# Mutating a minibinder against a Porphyromonas transferase

The target is a 4'-phosphopantetheinyl transferase family protein from Porphyromonas.

Target sequence: MLPRASSVQIEQVEGLPDGIALYLCRFTSKGRKEQLSGERKEQLNRGRELVLHLIQEALSLPSPPELAHHPSGAPFLPQHPEKSISISHAEGVVAVLLAPSTYRLGVDVERRRPQLLRVQTKYLHDDELPMLFPSVPGELTALTLLWSAKEALFKLLQPPSQSLLDFHLKDFSLLPSALGRIGLFPSAPHPALCASDCSSFAAPDQPSPSDLRPFSSGLLTFEASSSSSRLVPLSFNLYDDFLLTYCWTRE

Starting binder: MKKRIKKLAKKFLKKLEGSDLKEFKKFIKKIIEGSEEFKKEYNLTDEELVFLLKLLWNNFFVINQ

Co-folded model of the target and the binder:
Amino acid sequence: MLPRASSVQIEQVEGLPDGIALYLCRFTSKGRKEQLSGERKEQLNRGRELVLHLIQEALSLPSPPELAHHPSGAPFLPQHPEKSISISHAEGVVAVLLAPSTYRLGVDVERRRPQLLRVQTKYLHDDELPMLFPSVPGELTALTLLWSAKEALFKLLQPPSQSLLDFHLKDFSLLPSALGRIGLFPSAPHPALCASDCSSFAAPDQPSPSDLRPFSSGLLTFEASSSSSRLVPLSFNLYDDFLLTYCWTRE
Amino acid sequence: MKKRIKKLAKKFLKKLEGSDLKEFKKFIKKIIEGSEEFKKEYNLTDEELVFLLKLLWNNFFVINQ
């Protein structure tokens, strides 16, 4: 059962292999500055209901499925052992990645957070940010992308070290600008001001029709040191106010 | 549009069977660097090229794993 109030936008991310599906759902992030305890519980319940609805629709089920979690926190579908799932949630946005059980999956959605500037040494090697910035527009955007990519890789590989430093960015490519945004990317505010100044990159009260069309996308390759220095590819999409990273590998 | 581009992606992925990630990334980088000539050769719009590159990247690991 979908949330009734507010705008809800659902899109399936395009360009994925047959059998792998990624759903992205955006819903209203109301009253952040006025949130009460009851409103916060309702927001979390709406996010959970959207996940179950997306899975129900994706698998053509007569009713919402049961969703369970391994001790690691990773989700699974007890009634559908032939499927793998990865789920990520940020304020007003949910991503659900589904594939056959022959795959391991990683997905992450993130909004820019100034705290990532302060904790770089906990998740970045010195050479990683310079590989992305300024090609990725905005230092905080690049930091958030690296954070999000490593979160998705952590879900994919679950390294014994439990550390995001296990992953080392080796290569990146931006795909050509295709959506009528020739030579232009939306300007990002200065990273130090993004989250605190109610900028154009704050979570909107209502999504626009273009909220689920990325303005940029690209490819990353990481080395995972605890996985025999394995090279792991990952895709990303940049949206106006959040970003999405996703990856898979065969078991 | 999607049907034609999916067929084209399948042809490239078949040629790339057995390629390692380094060879594959070199192929992708060559397309990006020569994108105007590539679009002309295969009669692609900008949108179609982006869709093709996404298909190649995302499907490569299905083919080679």
């Amino acid at each position: 059962m979908l949330p009734r109030a507010s705008s809800v936008q659902i899109e399936q991310v395009e360009g994925l292999p047959d059998g792998i599906a990624l759903y992205l759902c955006r819903f209203t992030s109301k009253g952040r500055k006025e949130q009460l305890s009851g409103e916060r519980k309702e927001q979390l319940n709406r996010g959970r209901e959207l996940v179950l609805h997306l899975i129900q629709e994706a698998l053509s089920l007569p009713s919402p499925p049961e969703l369970a979690h391994h001790p690691s926190g990773a989700p699974f579908l007890p009634q559908h052992p032939e499927k793998s799932i990865s789920i990520s949630h940020a304020e007003g946005v949910v991503a659900v990645l589904l594939a056959p059980s022959t795959y391991r999956l990683g997905v992450d959605v993130e909004r820019r957070r100034p705290q990532l500037l302060r904790v770089q040494t906990k998740y970045l090697h010195d050479d990683e940010l310079p590989m992305l910035f300024p090609s990725v527009p905005g230092e905080l955007t690049a930091l958030t992308l690296l954070w999000s990519a490593k979160e998705a890789l952590f879900k994919l590989l679950q390294p014994p070290s439990q550390s995001l430093l296990d992953f080392h960015l080796k290569d990146f490519s931006l795909l050509p600008s295709a959506l009528g945004r020739i030579g232009l990317f939306p300007s990002a505010p200065h990273p130090a001001l993004c989250a605190s100044d109610c900028s154009s990159f704050a979570a909107p009260d209502q999504p626009s029709p273009s909220d689920l069309r990325p303005f940029s996308s690209g490819l990353l390759t990481f080395e995972a040191s605890s996985s025999s220095s394995r090279l792991v590819p990952l895709s990303f999409n940049l949206y106006d106010d959040f970003l999405l990273t996703y990856c898979w590998t065969r078991e | 549009m999607k049907k034609r581009i999916k067929k084209l992606a399948k042809k490239f992925l078949k040629k790339l069977e057995g390629s390692d990630l380094k060879e594959f990334k070199k192929f992708i980088k060559k397309i990006i660097e020569g994108s105007e000539e590539f679009k002309k050769e295969y009669n692609l719009t900008d949108e179609e090229l982006v869709f093709l590159l996404k298909l190649l990247w995302n499907n490569f690991f299905v083919i080679n794993q």

All structures and outcomes here are computed predictions, untested by experiment.

## The target-facing surface of helix 3

With K54Y in place, predicted binding is weaker than for the starting design, the first baseline. Neither the lysine nor the tyrosine version of binder helix 3 can be placed reliably on the target, so contacts cannot explain the loss. K54 stays.

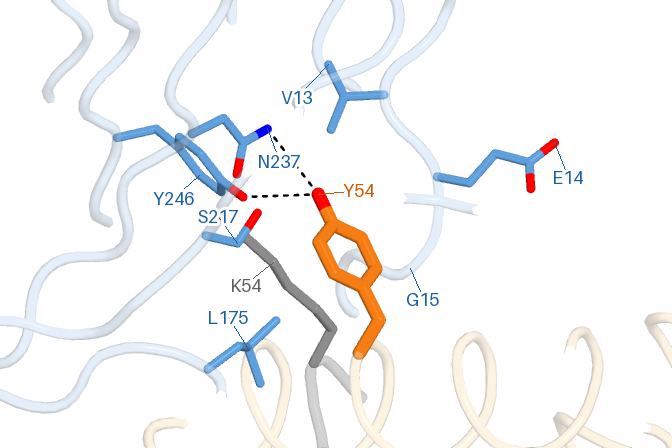
K54Y, with the old side chain in gray, the new one in orange and target residues, including E14, G15, L175 and S217, in blue. Throughout, dashed lines are the polar contacts of just the one model drawn; a bond that most other predictions lack is treated as absent in the text.

For the D46S variant, the computed affinity holds steady. The serine rests against target A178, whereas the baseline has no dependable binding geometry. That contact brings no evident advantage, and D46 is retained.

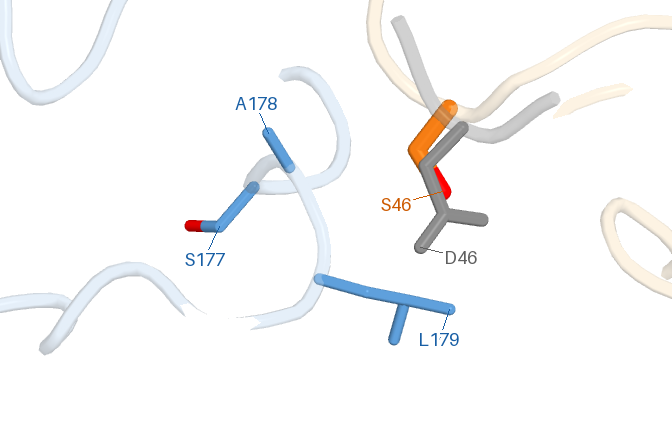
D46S with target S177, A178 and L179.

With F61Q, the modelled affinity for the target rises. The phenylalanine version has no settled placement, but the glutamine lies against target strand residues P233 and W248. A flexible side chain with a polar tip may fit this patch more easily than a rigid ring. F61Q enters the baseline.

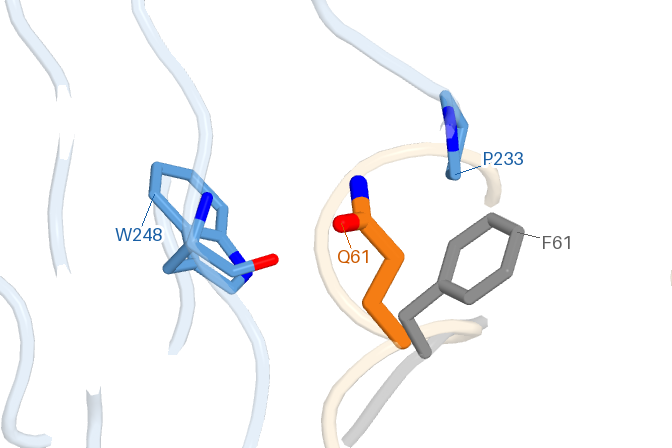
F61Q with target P233 and W248.

Set against the new baseline, the W57I variant is far inferior in predicted binding. The tryptophan covers target L219 and P233, and with isoleucine the binder loses its defined placement. The broad indole probably supplies a nonpolar anchor that a smaller, branched side chain cannot. W57 stays.

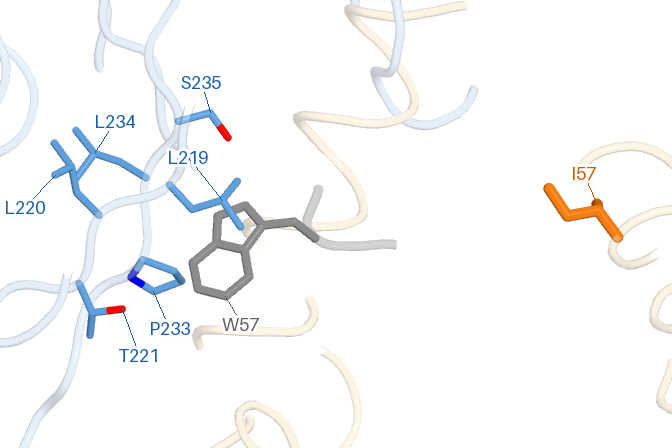
W57I laid onto the earlier design's pose, with target residues including L219, T221 and P233.

Owing to Q61V, the modelled complex weakens. Glutamine's contacts with target P233 and W248 give way to an uncertain binding geometry. Since valine and phenylalanine both trail glutamine, hydrophobicity alone seems insufficient here, and Q61 is kept.

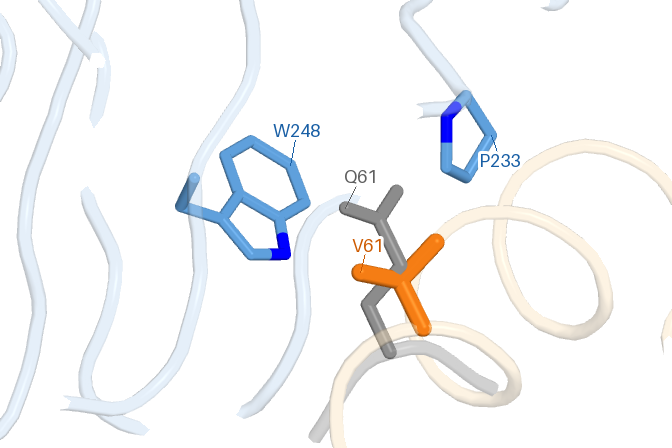
Q61V with target P233 and W248.

Note on L55V: predicted binding stays put. Both side chains touch target loop residue G15, and binder E47 picks up a contact with target A178. A shorter aliphatic group appears adequate but no better, so the baseline keeps L55.

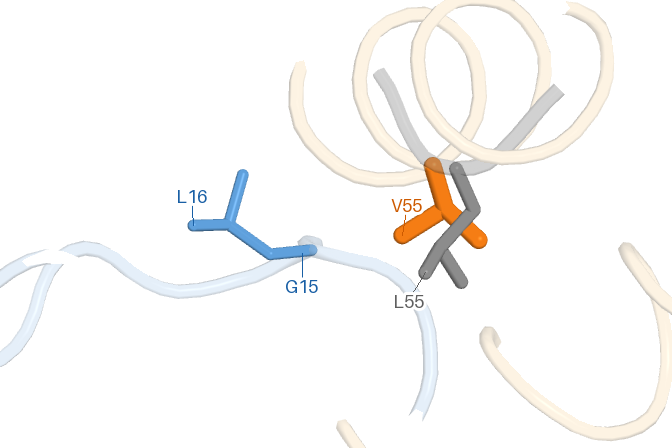
L55V with target G15 and L16.

With V50E in place, predicted binding is much stronger than for the baseline. Valine only grazes target L175, P176 and S217, while glutamate hydrogen-bonds to target S217 and the backbone of A178. Its longer reach and carboxylate probably engage donors that valine cannot use. Binder E47, F60 and Q61 also gain contacts with target A178, P233 and T249, respectively. V50E is carried forward.

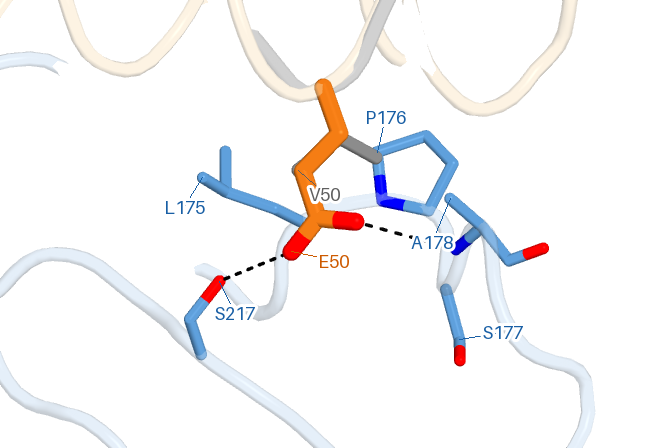
V50E with target L175, P176, S177, A178 and S217.

For the E50I variant, the computed affinity declines sharply. Isoleucine trades the hydrogen bonds for packing against target P176 and A178. Binder D46 and E47 lose touch with target A178, and binder K54 with target L175, although binder W57 gains a hydrogen bond to target S235. Together with valine, this suggests that a branched nonpolar residue suits the site poorly. E50 stays.

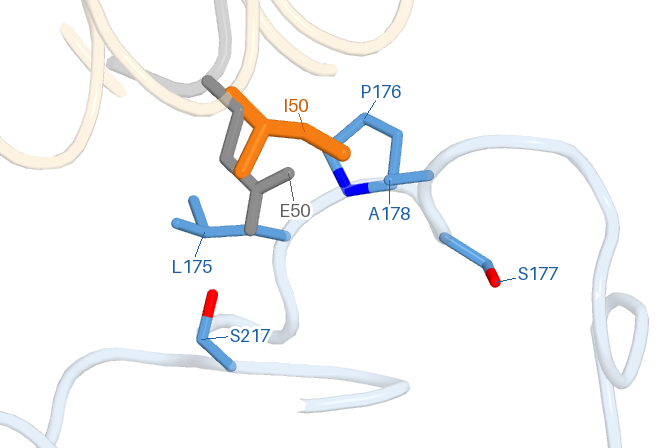
E50I with target L175, P176, S177, A178 and S217.

With W57I, now made on the baseline carrying E50, the modelled affinity falls steeply. Tryptophan lies against target L219 and P233 and hydrogen-bonds to the L234 backbone. Isoleucine, which has no side-chain donor, touches target L175 and G218 instead.

The wider interface shifts too. Binder L21 leaves target P233, binder K29 loses its salt bridge to target D171, and binder E50 its hydrogen bond to target S217. New contacts, including a salt bridge from binder K10 to target D18, apparently do not compensate. W57 is again retained.

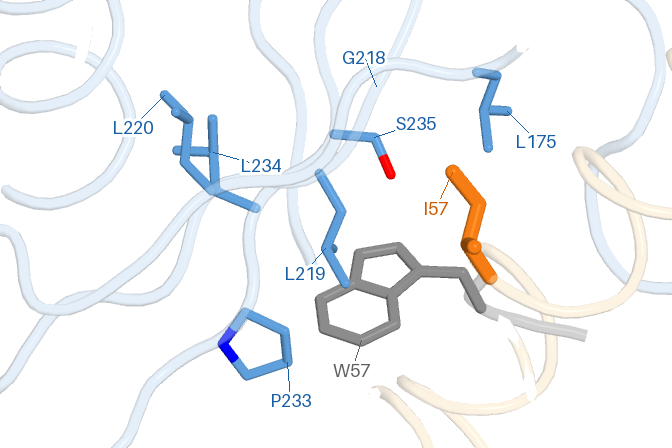
W57I with target residues including L175, G218, L219, P233 and L234.

## Helix 2 and the target strands

Compared with the baseline, the S35M variant is far inferior in predicted binding. S35, on binder helix 2, makes no persistent target contact, yet the methionine variant cannot be placed reliably. The contacts do not explain this, though an effect on the binder's own fold is possible. S35 stays.

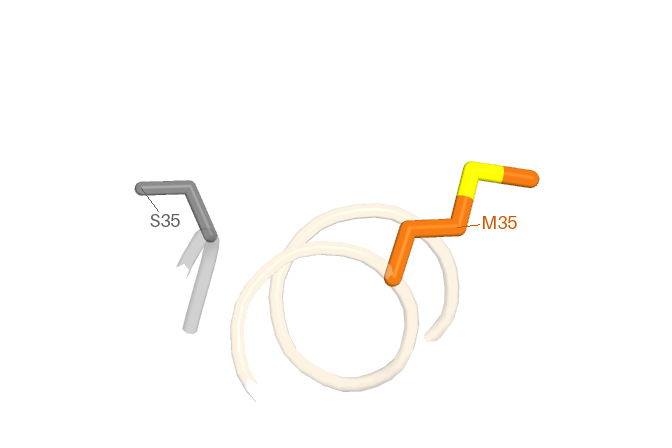
S35M laid onto the earlier design's pose, with no target residue close enough to draw.

Owing to K25H, the modelled complex strengthens. Lysine touches target D171 and forms a salt bridge with it. Histidine sits against target D171 and F172 and hydrogen-bonds to S173 and T221. Its compact ring can both donate and accept, and linking these hydroxyl-bearing residues may be worth more than the charge pair. Binder L21 gains contact with target V232, while binder F60 and Q61 lose target P233 and T249, respectively. K25H joins the baseline.

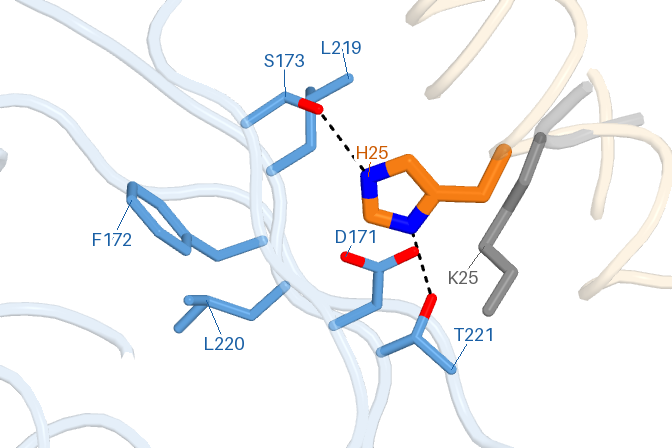
K25H with target residues including D171, F172, S173 and T221.

## The middle of helix 3

Note on K54T: predicted binding goes up. Lysine leans on target L175, whereas threonine merely brushes target E14, G15 and S217. Elsewhere, binder F24 meets target L219, binder I28 meets target S173, and binder K29 hydrogen-bonds to the target F172 backbone. Binder L21 and F51 lose target V232 and G15, respectively, and binder E50 loses its hydrogen bond to target S217.

A small residue here may let helix 2 seat better, which would also fit the earlier loss with bulky tyrosine. K54T is carried forward.

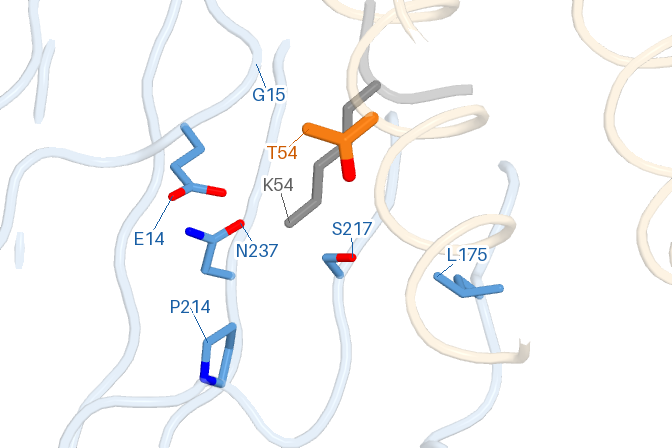
K54T with target residues including E14, G15, L175 and S217.

With L56I in place, predicted binding is about the same as for the baseline. Neither isomer holds a contact with the target, which probably explains the tolerance. Binder T54 comes to rest on target G15 without clear benefit, and L56 stays.

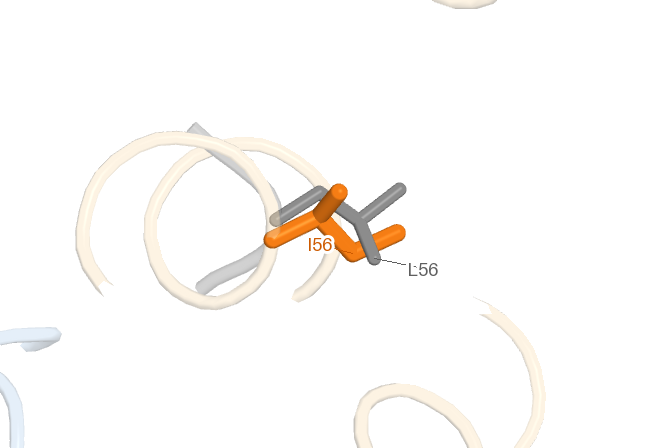
L56I, with no target residue close enough to draw.

## The nonpolar contacts of helix 2

For the L21I variant, the computed affinity declines. Leucine spans target T221, L231 and P233, but isoleucine misses T221. The contacts of binder F24 with target L219, binder I28 with target S173 and binder K29 with the target F172 backbone also go, while binder K22, I28 and L53 find new ones. Branching nearer the backbone may shift how the helix sits. L21 is kept.

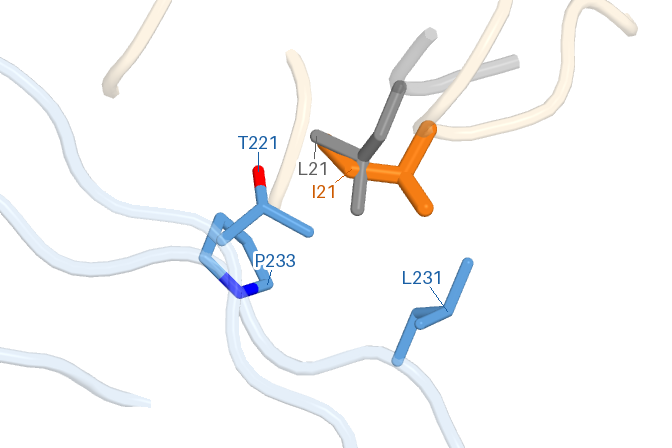
L21I with target T221, L231 and P233.

With I32V, the modelled affinity stays where it was. Both residues lie against target loop residue P176, so isoleucine's extra carbon seems to add little. The baseline keeps I32.

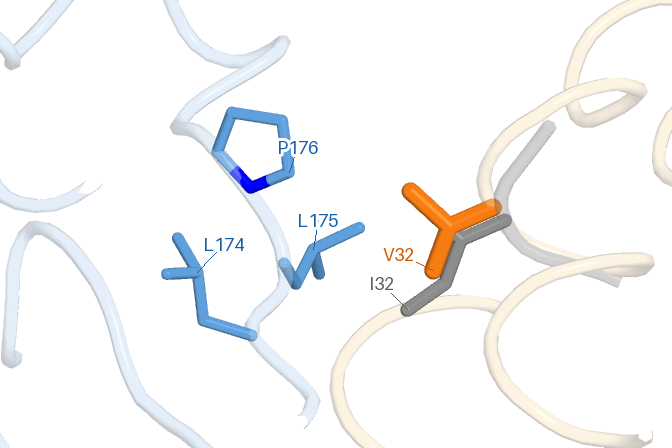
I32V with target L174, L175 and P176.

## Helix 3 and the target loop around G15

Set against the baseline, the L55P variant is far inferior in predicted binding. Leucine touches target G15, while the proline variant has no trustworthy placement. Proline lacks the backbone NH needed within a helix. Since valine is tolerated here, distortion of helix 3 is a likelier cause than reduced size. L55 stays.

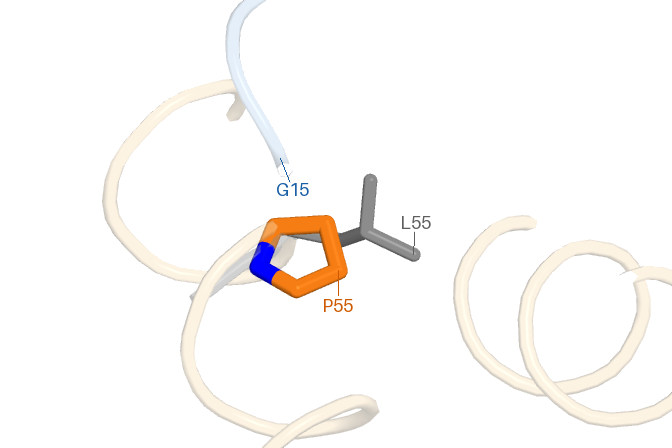
L55P with target G15.

Owing to V62P, the modelled complex weakens. Valine rests on target P17, but proline makes no lasting contact. Binder N58 loses its hydrogen bond to the target G15 backbone, which binder N59 takes up, and binder Q61 leaves target P233 and W248. Binder H25 gains packing against target S173. Proline probably disturbs the end of the helix, and V62 is kept.

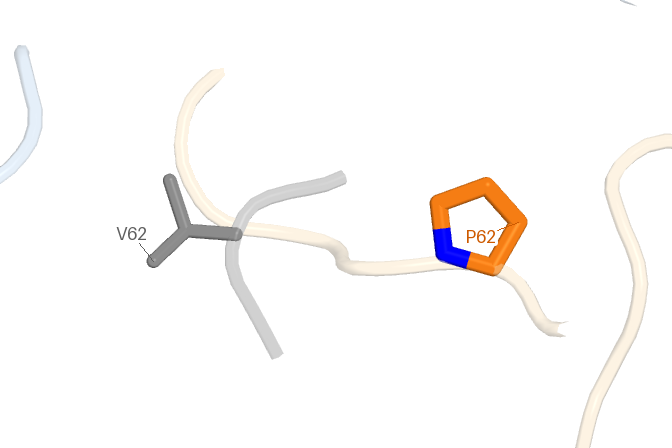
V62P with the old binder laid onto the new pose and no target residue close enough to draw.

## The whole interface

The best design carries K25H, V50E, K54T and F61Q. It is predicted to bind far better than the starting design, and its interface is modelled with confidence.

Final binder: MKKRIKKLAKKFLKKLEGSDLKEFHKFIKKIIEGSEEFKKEYNLTDEELEFLLTLLWNNFQVINQ

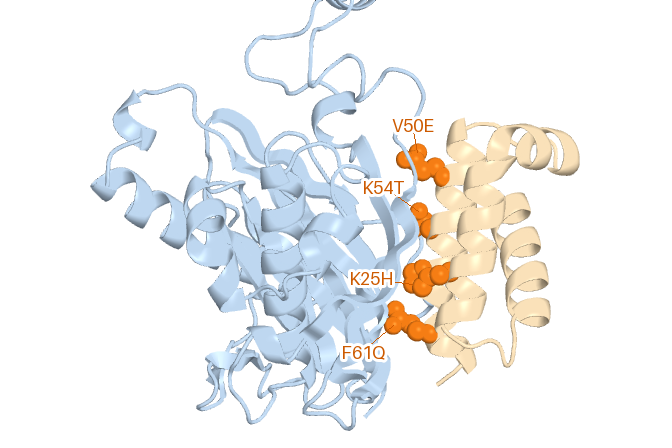
The whole final complex, with the target in pale blue, the binder in pale orange and side chains that differ from the start as orange spheres.

The predictions favor a binder that lays helices 2 and 3 across the target's strands and adjoining loops. On helix 3, they favor a large aromatic, W57, over target S217, G218 and L219, and a flexible polar residue, Q61, against target P233 and W248. Binder N58 adds hydrogen bonds to target S235 and the G15 backbone, and binder position 54 does best with small threonine. At binder position 50, glutamate far outperforms valine and isoleucine, although in the final model it lies against target L175 without its earlier hydrogen bonds.

On helix 2, the predictions favor leucine at position 21, reaching target T221, L231 and P233, and histidine at 25, hydrogen-bonding to target S173 and T221. Nearby, binder K29 supplies a positive charge for target D171.

Conservative aliphatic swaps at binder positions 32, 55 and 56, and serine at 46, are predicted to change little. The choices to avoid are proline at 55 or 62, β-branched nonpolar residues at 21, 50, 57 or 61, tyrosine at 54, phenylalanine at 61 and methionine at 35.